The target was an antibiotic biosynthesis monooxygenase from a Gammaproteobacteria bacterium.

Target sequence: MIALLAKMSVVEGREAEFEAVMGELIASVRANEPGNKLYTLVKNDSGYTVMELYENQEALVAHGQSEHFRAAGPKFAGLLAGRPELQQFEVVA

Starting nanobody, numbered sequentially along the chain: QVQLQESGGGLVQAGGSLRLSCAVSGIIFSLANMYWYRQAPGKQRELVAIINTDGETGYADSAKGRFTISRDNTKNTVYLQMDNLKPEDTAVYYCNAFIGYRDYWGQGTQVTVSS

The predicted pose of the binder on its target:
Amino acid sequence: MIALLAKMSVVEGREAEFEAVMGELIASVRANEPGNKLYTLVKNDSGYTVMELYENQEALVAHGQSEHFRAAGPKFAGLLAGRPELQQFEVVA
Amino acid sequence: QVQLQESGGGLVQAGGSLRLSCAVSGIIFSLANMYWYRQAPGKQRELVAIINTDGETGYADSAKGRFTISRDNTKNTVYLQMDNLKPEDTAVYYCNAFIGYRDYWGQGTQVTVSS
């Protein structure tokens, strides 16, 4: 099982729009990716993070190549200030 | 071995134009989402433009109406046409490919816009 944290740099003042677009992506992941076990948006004082769990490497690759993930990319262009910072983890327990 | 090679940067007067190119090898280019980012000294790297595998584009507010991203899958190359350049566009411009849930980055090309 593979865990990821994706730190999202959201443009100041575009948070509501970002949350709406991300919510659509999250719904599509949950509906169409049986190998995804968690896909959720969280936030704190440091900003937004997407928390992700995948059954295996094949499930992670399928997520990145999915139509819904590819279609979401352009929608984030005016909403994200920078490239999401990805940290990948092995699930130990 | 994945390689992204940017070119087309340089010194240009304000109001001028530049076209950046990024030649990509070592991946199936038609399956990669392609991005241009830039980083000015002392600032965070910021998104400029995206073009997905279907040719749909998105732009940061700072680039809208002045910059155009395009791709040529027969040449494995992504382009950034930059028009009406301003001194605040001065930065290192980076090509980025996202495929297989992995990022690949070029070394960057310097764009300098003089007033």
């Amino acid at each position: 099982m593979i865990a990821l944290l994706a730190k999202m740099s959201v443009v100041e003042g575009r948070e509501a729009e970002f949350e709406a677009v991300m919510g659509e992506l999250i719904a599509s992941v949950r509906a169409n990716e049986p190998g995804n076990k968690l896909y959720t948006l969280v936030k704190n004082d440091s900003g937004y993070t997407v928390m992700e769990l995948y059954e295996n490497q094949e499930a992670l690759v399928a997520h990145g190549q999915s139509e819904h993930f590819r279609a979401a990319g352009p929608k984030f262009a005016g909403l994200l200030a920078g490239r999401p910072e990805l940290q990948q983890f092995e699930v130990v327990a | 071995q994945v390689q992204l090679q940017e070119s087309g940067g340089g010194l240009v007067q304000a109001g001028g134009s530049l076209r950046l190119s990024c030649a990509v090898s070592g991946i199936i280019f038609s399956l990669a989402n392609m991005y241009w980012y830039r980083q000015a000294p002392g600032k965070q790297r910021e998104l400029v433009a995206i073009i997905n595998t279907d040719g749909e584009t998105g732009y940061a507010d700072s680039a809208k109406g002045r910059f155009t991203i395009s791709r040529d899958n027969t040449k494995n190359t992504v382009y950034l046409q930059m028009d009406n350049l301003k001194p605040e566009d001065t930065a290192v411009y980076y090509c980025n490919a996202f495929i297989g849930y992995r990022d690949y980055w070029g070394q960057g090309t310097q764009v300098t816009v003089s007033s």

The structures here were computed, not measured, so every effect on binding is a prediction.

We began with Y35R and D103A. The binder's Tyr35, in CDR1, hydrogen-bonded to the target's Arg83, while Asp103, in CDR3, formed a salt bridge with it. Predicted affinity fell sharply, and no reliable pose emerged. Adding a positive charge near that arginine while removing a negative one may have created repulsion.

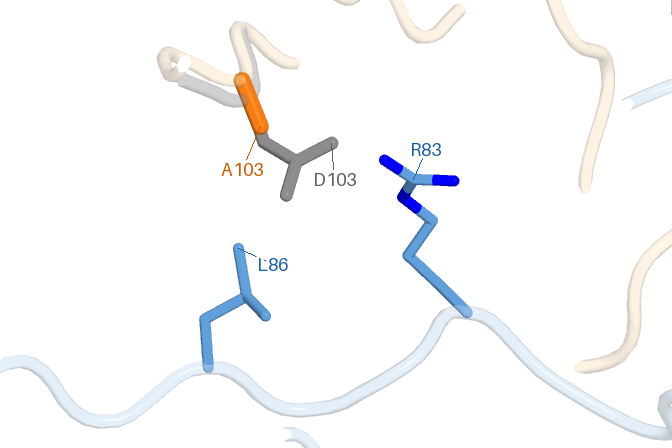
D103A overlaid on the earlier pose near target Arg83 and Leu86, with the old side chain gray, the new one orange and target residues blue. Each close-up shows one of several predicted models, with close polar atoms joined by dashes; a bond that most other predictions lack is treated as absent in the text.

The next step combined N52S, Y59G and Y101D. In CDR2, Asn52 hydrogen-bonded to the backbone of target Arg70, and Tyr59 grazed Ala77 and Gly78. CDR3's Tyr101 lay against the target's Leu4, Leu60, His63, Gly64, Phe69 and Leu86 and hydrogen-bonded to Glu52. The variant badly underperformed in silico, with no dependable placement. Aspartate probably suited a largely hydrophobic pocket with its own acidic residue poorly.

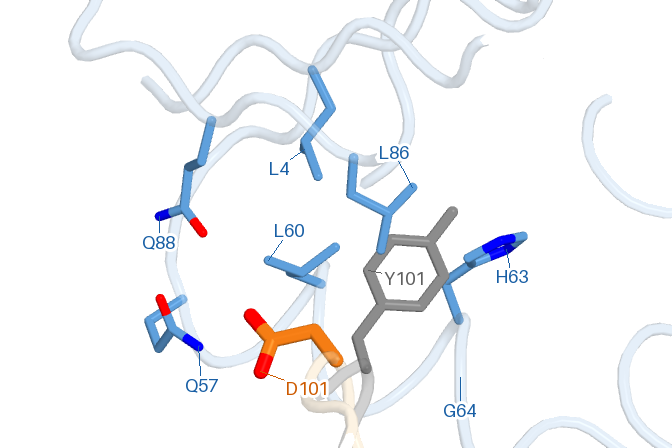
Y101D overlaid on the earlier pose near target Leu4, Leu60, His63 and Leu86.

Then came T53S and G100N. The binder's Thr53 packed against target Arg70 and hydrogen-bonded to it; Gly100 had no lasting contact. This design scored above the start and became the running best. Ser53 only brushed Arg70 and Asn100 stayed clear of the target, so the contacts did not explain the gain.

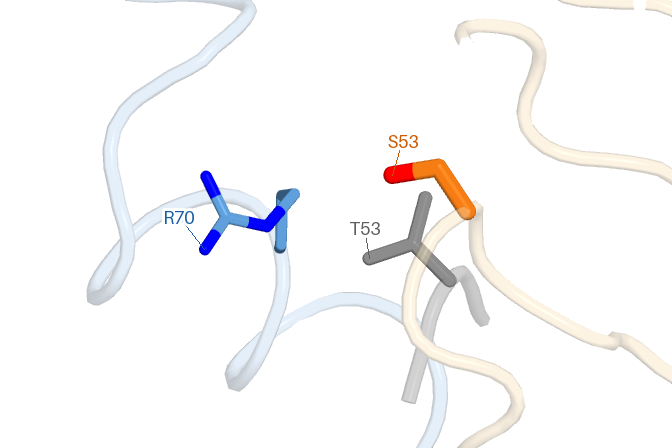
T53S beside target Arg70.

On that background we tried N33V, S53T and G58A. The binder's Asn33 lightly touched target Phe69, Ser53 touched Arg70, and Gly58 skimmed Pro74 and Ala77. The combination was computed to be highly unfavorable, and its pose was uncertain. Threonine at 53 had been compatible with the starting pose, which cast more suspicion on the other two substitutions.

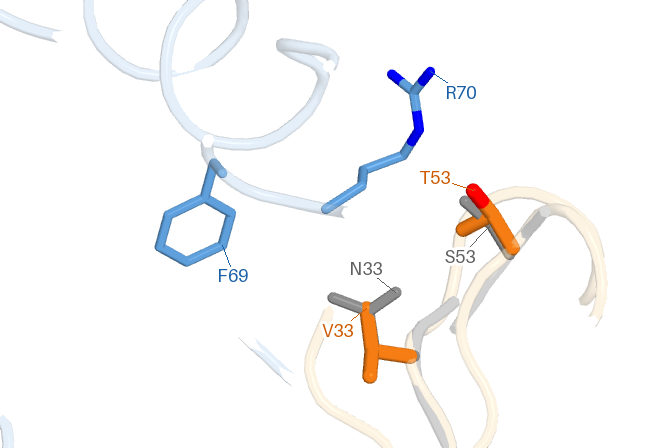
S53T and N33V overlaid on the earlier pose near target Phe69 and Arg70.

G58L and Y101F followed. The binder's Gly58 sat by target Pro74, and Tyr101 now hydrogen-bonded to both Glu52 and His63 in its pocket. The design scored far below the running best and could not be placed with confidence. Phenylalanine lacks the hydroxyl that pairs with a glutamate, though crowding at 58 could equally have been responsible.

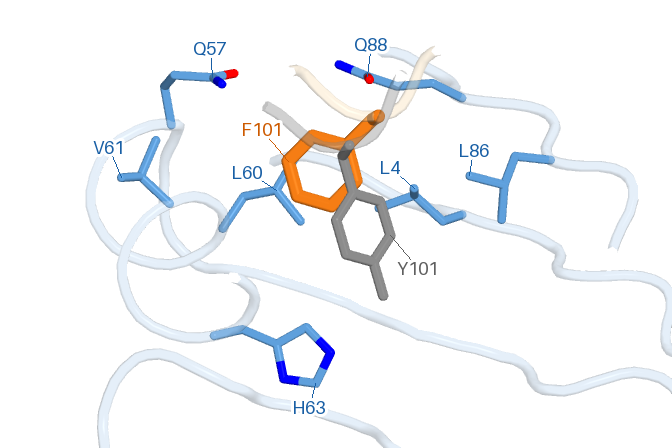
Y101F overlaid on the earlier pose near target Leu4, Leu60, His63 and Leu86.

Next, L31I, S53F and N96V changed one residue in each CDR, at positions that had only grazed the target's Gln65, Arg70 and Arg83, respectively. The result was expected to be a much weaker binder, without a credible pose. Such light contacts offered little explanation, although a phenyl ring may have been too bulky beside Arg70.

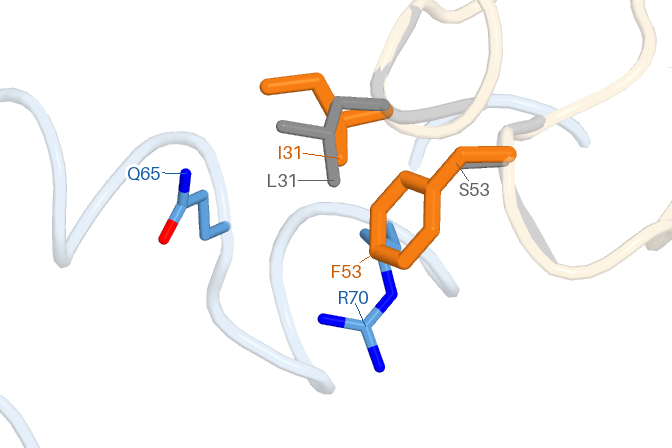
S53F and L31I overlaid on the earlier pose near target Gln65 and Arg70.

N96Q and F98W enlarged two CDR3 residues. Asn96 lay at the edge of target Arg83, and Phe98 rested on Phe69 and Leu86. Predicted affinity dropped steeply, and the pose became unreliable. The hydrophobic patch may have had room for a phenyl ring but not for tryptophan's larger indole.

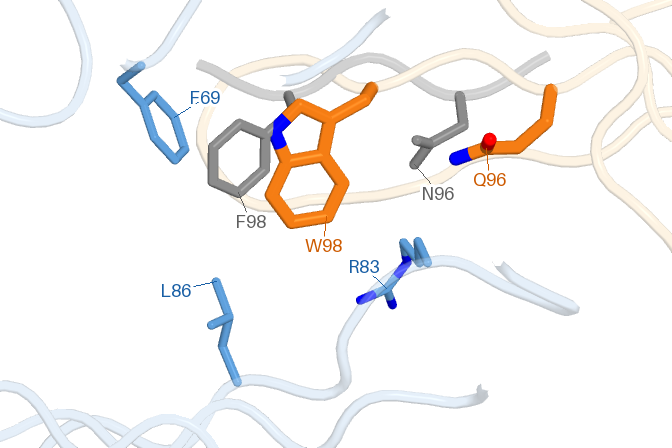
F98W and N96Q with target Phe69, Arg83 and Leu86.

G58F and Y101I again altered the binder's glycine near target Pro74 and its tyrosine in the Glu52 pocket. They greatly underperformed in silico, leaving no trustworthy complex. Isoleucine is hydrophobic but short and branched, and presumably could supply neither tyrosine's reach nor its polar tip.

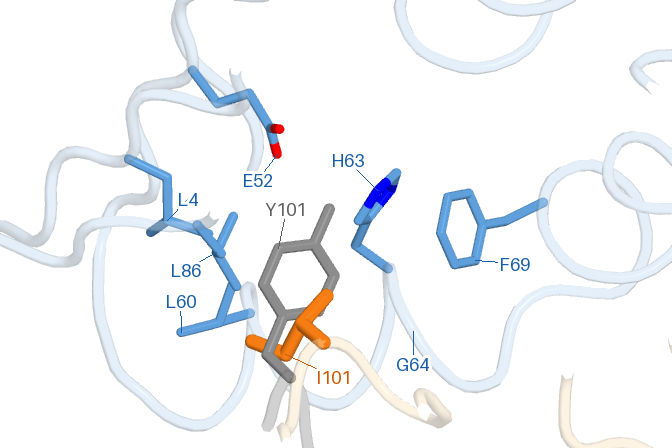
Y101I with target Leu4, Glu52, Leu60, His63 and Phe69.

The following step made I50F, D54F and F98L. The binder's Ile50 lay on target Gly73 and Pro74, Asp54 formed a salt bridge with Arg70, and Phe98 contacted Phe69 and Leu86. The set was computed to be strongly unfavorable, with no settled pose. It removed a charge pair and reshaped two hydrophobic contacts, any of which could have mattered.

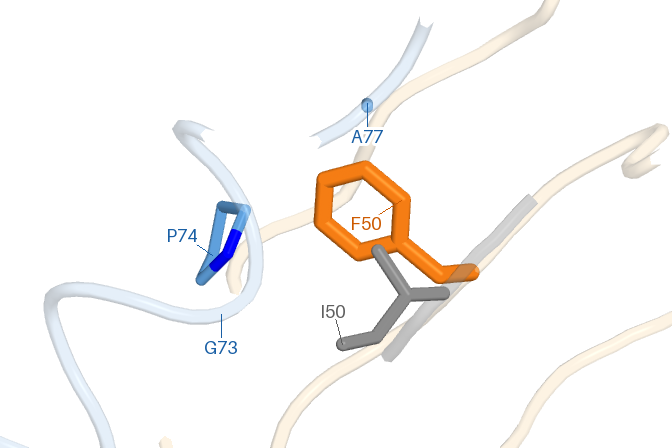
I50F with target Gly73, Pro74 and Ala77.

Y35R then returned alongside Y101E. The binder's Tyr35 by now only brushed target Arg83, while Tyr101 still bonded to Glu52 and His63. This pair scored well below the running best, and its placement was doubtful. Each substitution would have brought like charges together, arginine near Arg83 and glutamate near Glu52.

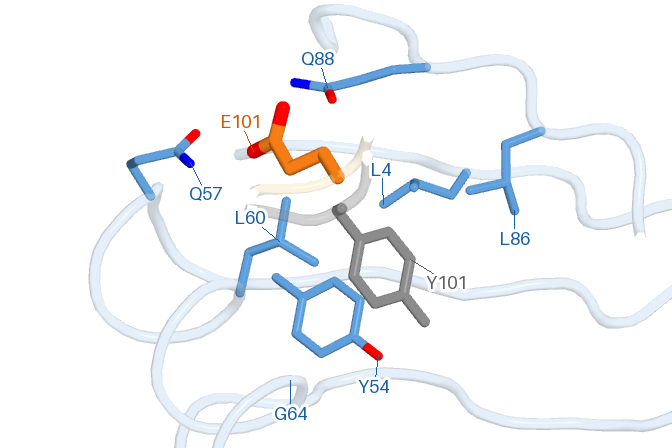
Y101E overlaid on the earlier pose near target Leu4, Tyr54, Leu60 and Leu86.

We next tried N52S with N96D, replacing the binder asparagines that bonded to the backbone of target Arg70 and grazed Arg83. Predicted affinity fell a long way, and no convincing pose remained. Serine may have been too short for the backbone bond, and any attraction between Asp96 and Arg83 did not rescue the design.

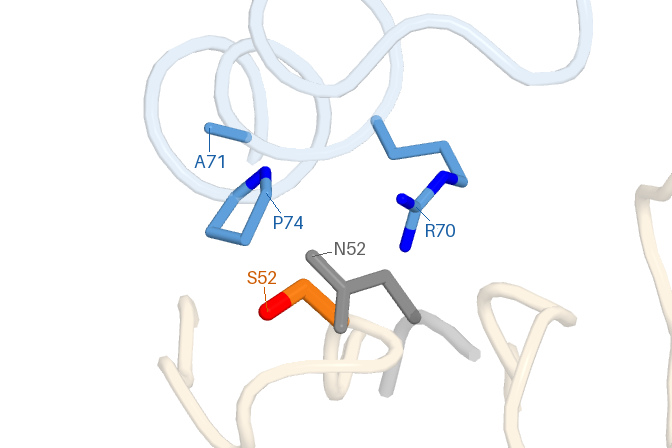
N52S with target Arg70, Ala71 and Pro74.

G58R and F98L changed the binder's light contact with target Pro74 and Ala77 and its packing against Phe69 and Leu86. The variant was expected to be a far weaker binder and had no secure pose. Leucine might have covered Phe69 less well than a ring did, or arginine might have lacked room at 58.

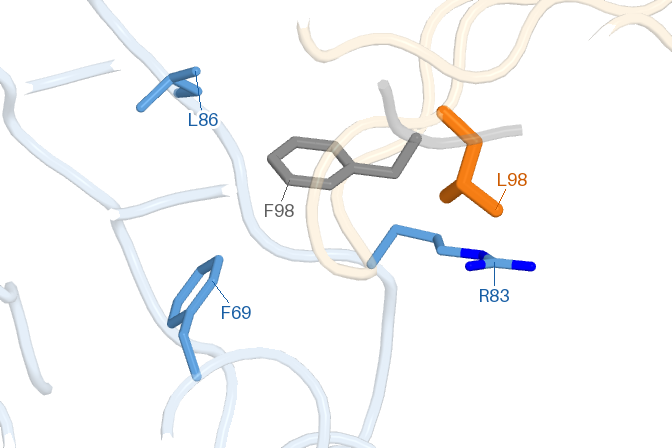
F98L with target Phe69, Arg83 and Leu86.

Then we combined I50Y, E56R and Y101L. The binder's Ile50 covered target Gly73 and Pro74, Glu56 skirted Ala71 and Pro74, and Tyr101 filled its pocket. The design underperformed heavily in silico, without a well-defined pose. Leucine could not offer tyrosine's side-chain hydrogen bonding, and the charge reversal near target Arg70 may have added to the cost.

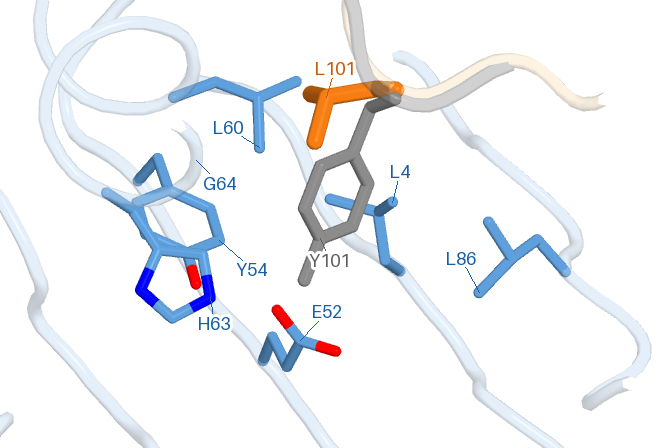
Y101L overlaid on the earlier pose near target Leu4, Glu52, Leu60 and His63.

The next step paired L31K with D103W. The binder's Leu31 grazed target Gln65, and Asp103 held its salt bridge with Arg83. Predicted affinity rose sharply, giving a new running best. Lys31 made no persistent contact, but Trp103 packed against the target's Arg83, Pro84 and Leu86. In the framework, Tyr37 gained hydrogen bonds to the backbone of target Gly82 and Arg83, and Gln44 settled against Ala81. A broad ring lying across arginine, proline and leucine plausibly outweighed the lost salt bridge, though neither substitution was tested alone.

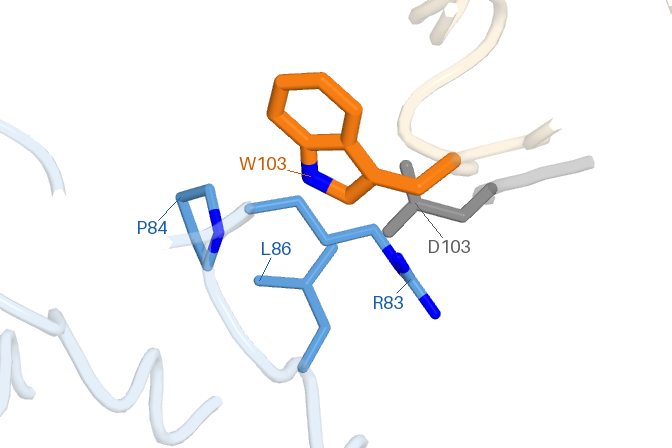
D103W with target Arg83, Pro84 and Leu86.

To this we added N33E, Y59M and I99L. The binder's Asn33 now brushed target Arg70, Tyr59 brushed Ala77, and Ile99 had no stable contact. The design outperformed the running best in silico and replaced it. Glu33 lightly touched Phe69 and Arg70, Met59 still grazed Ala77, and Leu99 stayed off the target. Glutamate's charge may have complemented Arg70, but no salt bridge from it appeared, and the cause remained unclear.

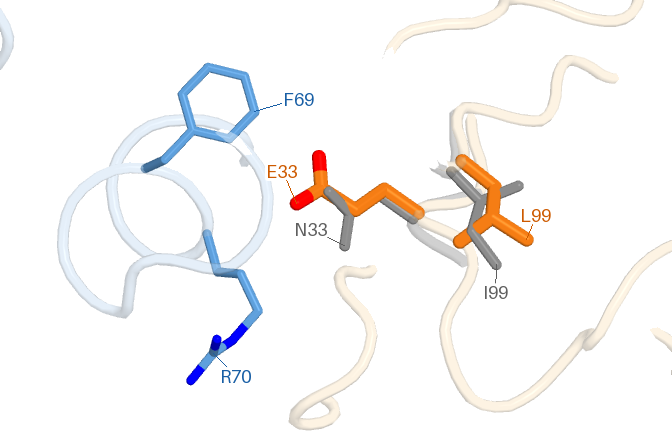
N33E and I99L with target Phe69 and Arg70.

I50W and S53N came next, at the CDR2 positions lying on target Gly73 and Pro74 and beside Arg70. They were computed to be very unfavorable, and the pose was no longer reliable. Phenylalanine, tyrosine and tryptophan at 50 had all appeared in losing combinations, suggesting little space against this helix.

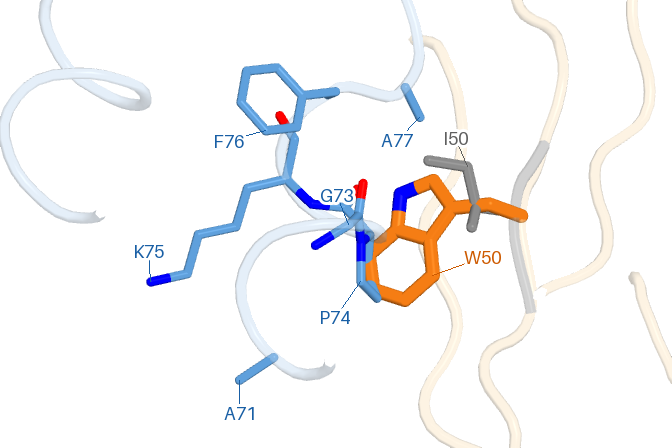
I50W overlaid on the earlier pose near target Gly73, Pro74 and Ala77.

We then made G58F and W103M. The binder's Gly58 skimmed target Pro74 and Ala77, while Trp103 covered Arg83, Pro84 and Leu86 and hydrogen-bonded to the Pro84 backbone. The variant scored far below the running best. It adopted a different pose, with Phe58 on the target's Ala20 and Glu24 and Met103 on Arg30. Losing the indole, adding bulk at 58, or both may have dislodged it.

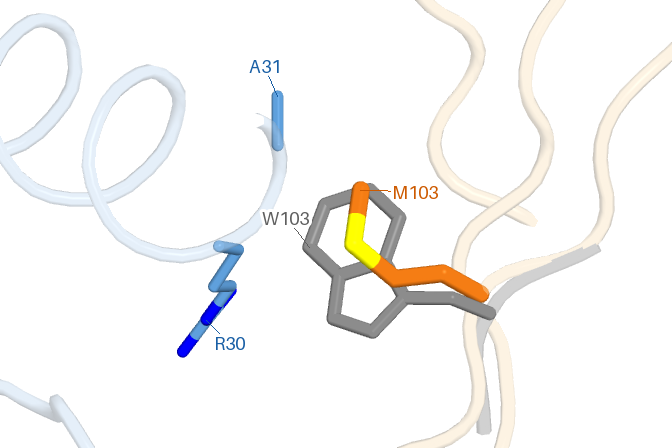
W103M near target Arg30 and Ala31, with the old binder overlaid on the new pose.

T57A and G58S altered neighboring CDR2 residues that both lightly touched target Pro74. Predicted affinity fell markedly. Ala57 still grazed Pro74, while Ser58 packed against it and hydrogen-bonded to its backbone. The binder's Asn52 and Phe98 also gained packing, but Gln44 lost its bond to the backbone of target Val10, Leu47 left Phe76, and Asp54 stopped packing against Arg70. Even a small side chain at 58 may have shifted the binder, buying a local bond at the expense of contacts elsewhere.

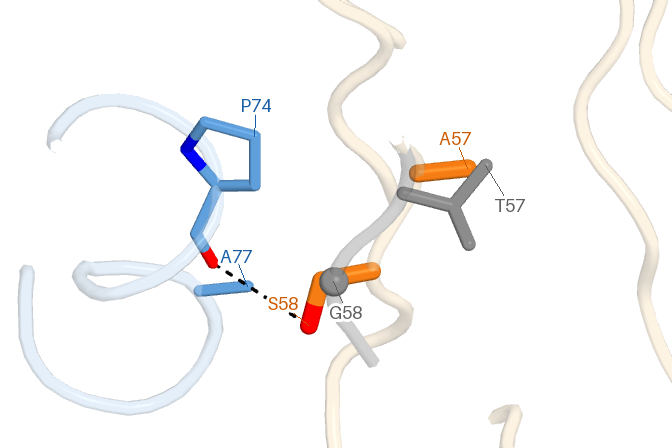
G58S and T57A with target Pro74 and Ala77.

S53G, E56S and G58F replaced binder residues that made light contacts along the target from Arg70 to Ala77. This design was expected to be a considerably weaker binder, and no firm pose was found. Every replacement of Gly58 had accompanied a large loss, consistent with a tight fit there, although other substitutions were always present.

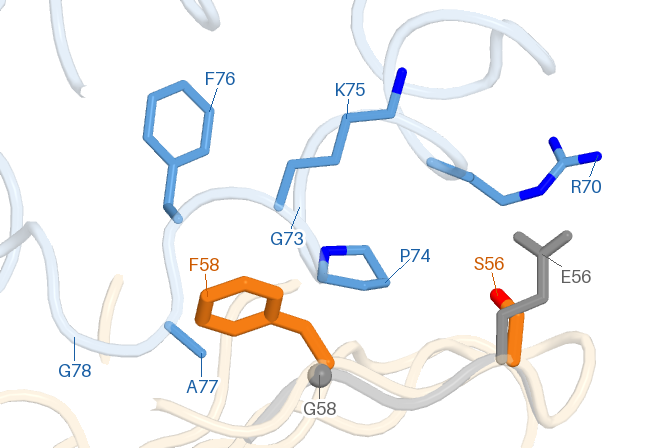
G58F and E56S overlaid on the earlier pose near target Arg70, Pro74 and Ala77.

The best design overall came from the fifteenth step and carried L31K, N33E, T53S, Y59M, I99L, G100N and D103W. It scored far above the start, with a confidently predicted interface.

Final sequence: QVQLQESGGGLVQAGGSLRLSCAVSGIIFSKAEMYWYRQAPGKQRELVAIINSDGETGMADSAKGRFTISRDNTKNTVYLQMDNLKPEDTAVYYCNAFLNYRWYWGQGTQVTVSS

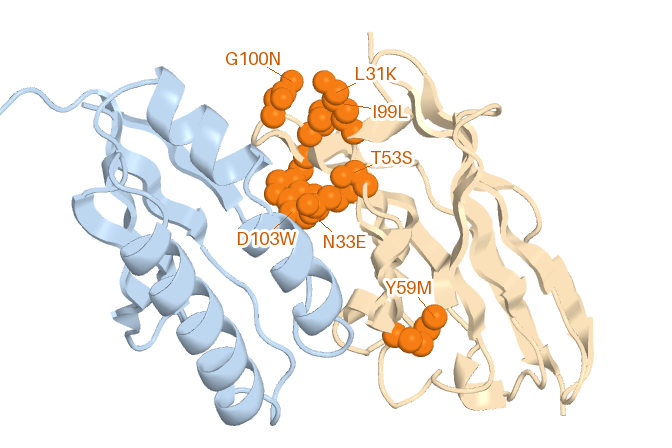
The whole final complex, with the target pale blue, the binder pale orange and side chains that differ from the start as orange spheres.

For this target, the predictions favored aromatic residues in CDR3: Tyr101 in the hydrophobic pocket, bonding to the target's Glu52 and His63, Phe98 against Phe69, and Trp103 across Arg83, Pro84 and Leu86. In CDR2 they favored a compact Ile50 on target Gly73 and Pro74, glycine at 58, and Asn52 and Asp54 to engage the backbone and charge of Arg70.

The framework contributed too. Its Tyr37 and Gln44 bonded to target loop backbones, Leu47 packed against Phe76, Ala77 and Leu80, Asp61 paired with Arg14, and Trp105 lay on Arg83.

Since substitutions always came in groups, the cautions are inferences. The predictions argued against replacing the binder's Tyr101, especially with an acid, and against resizing Phe98, shortening Asn52, putting arginine at 35, placing rings at 50 or adding any side chain at 58.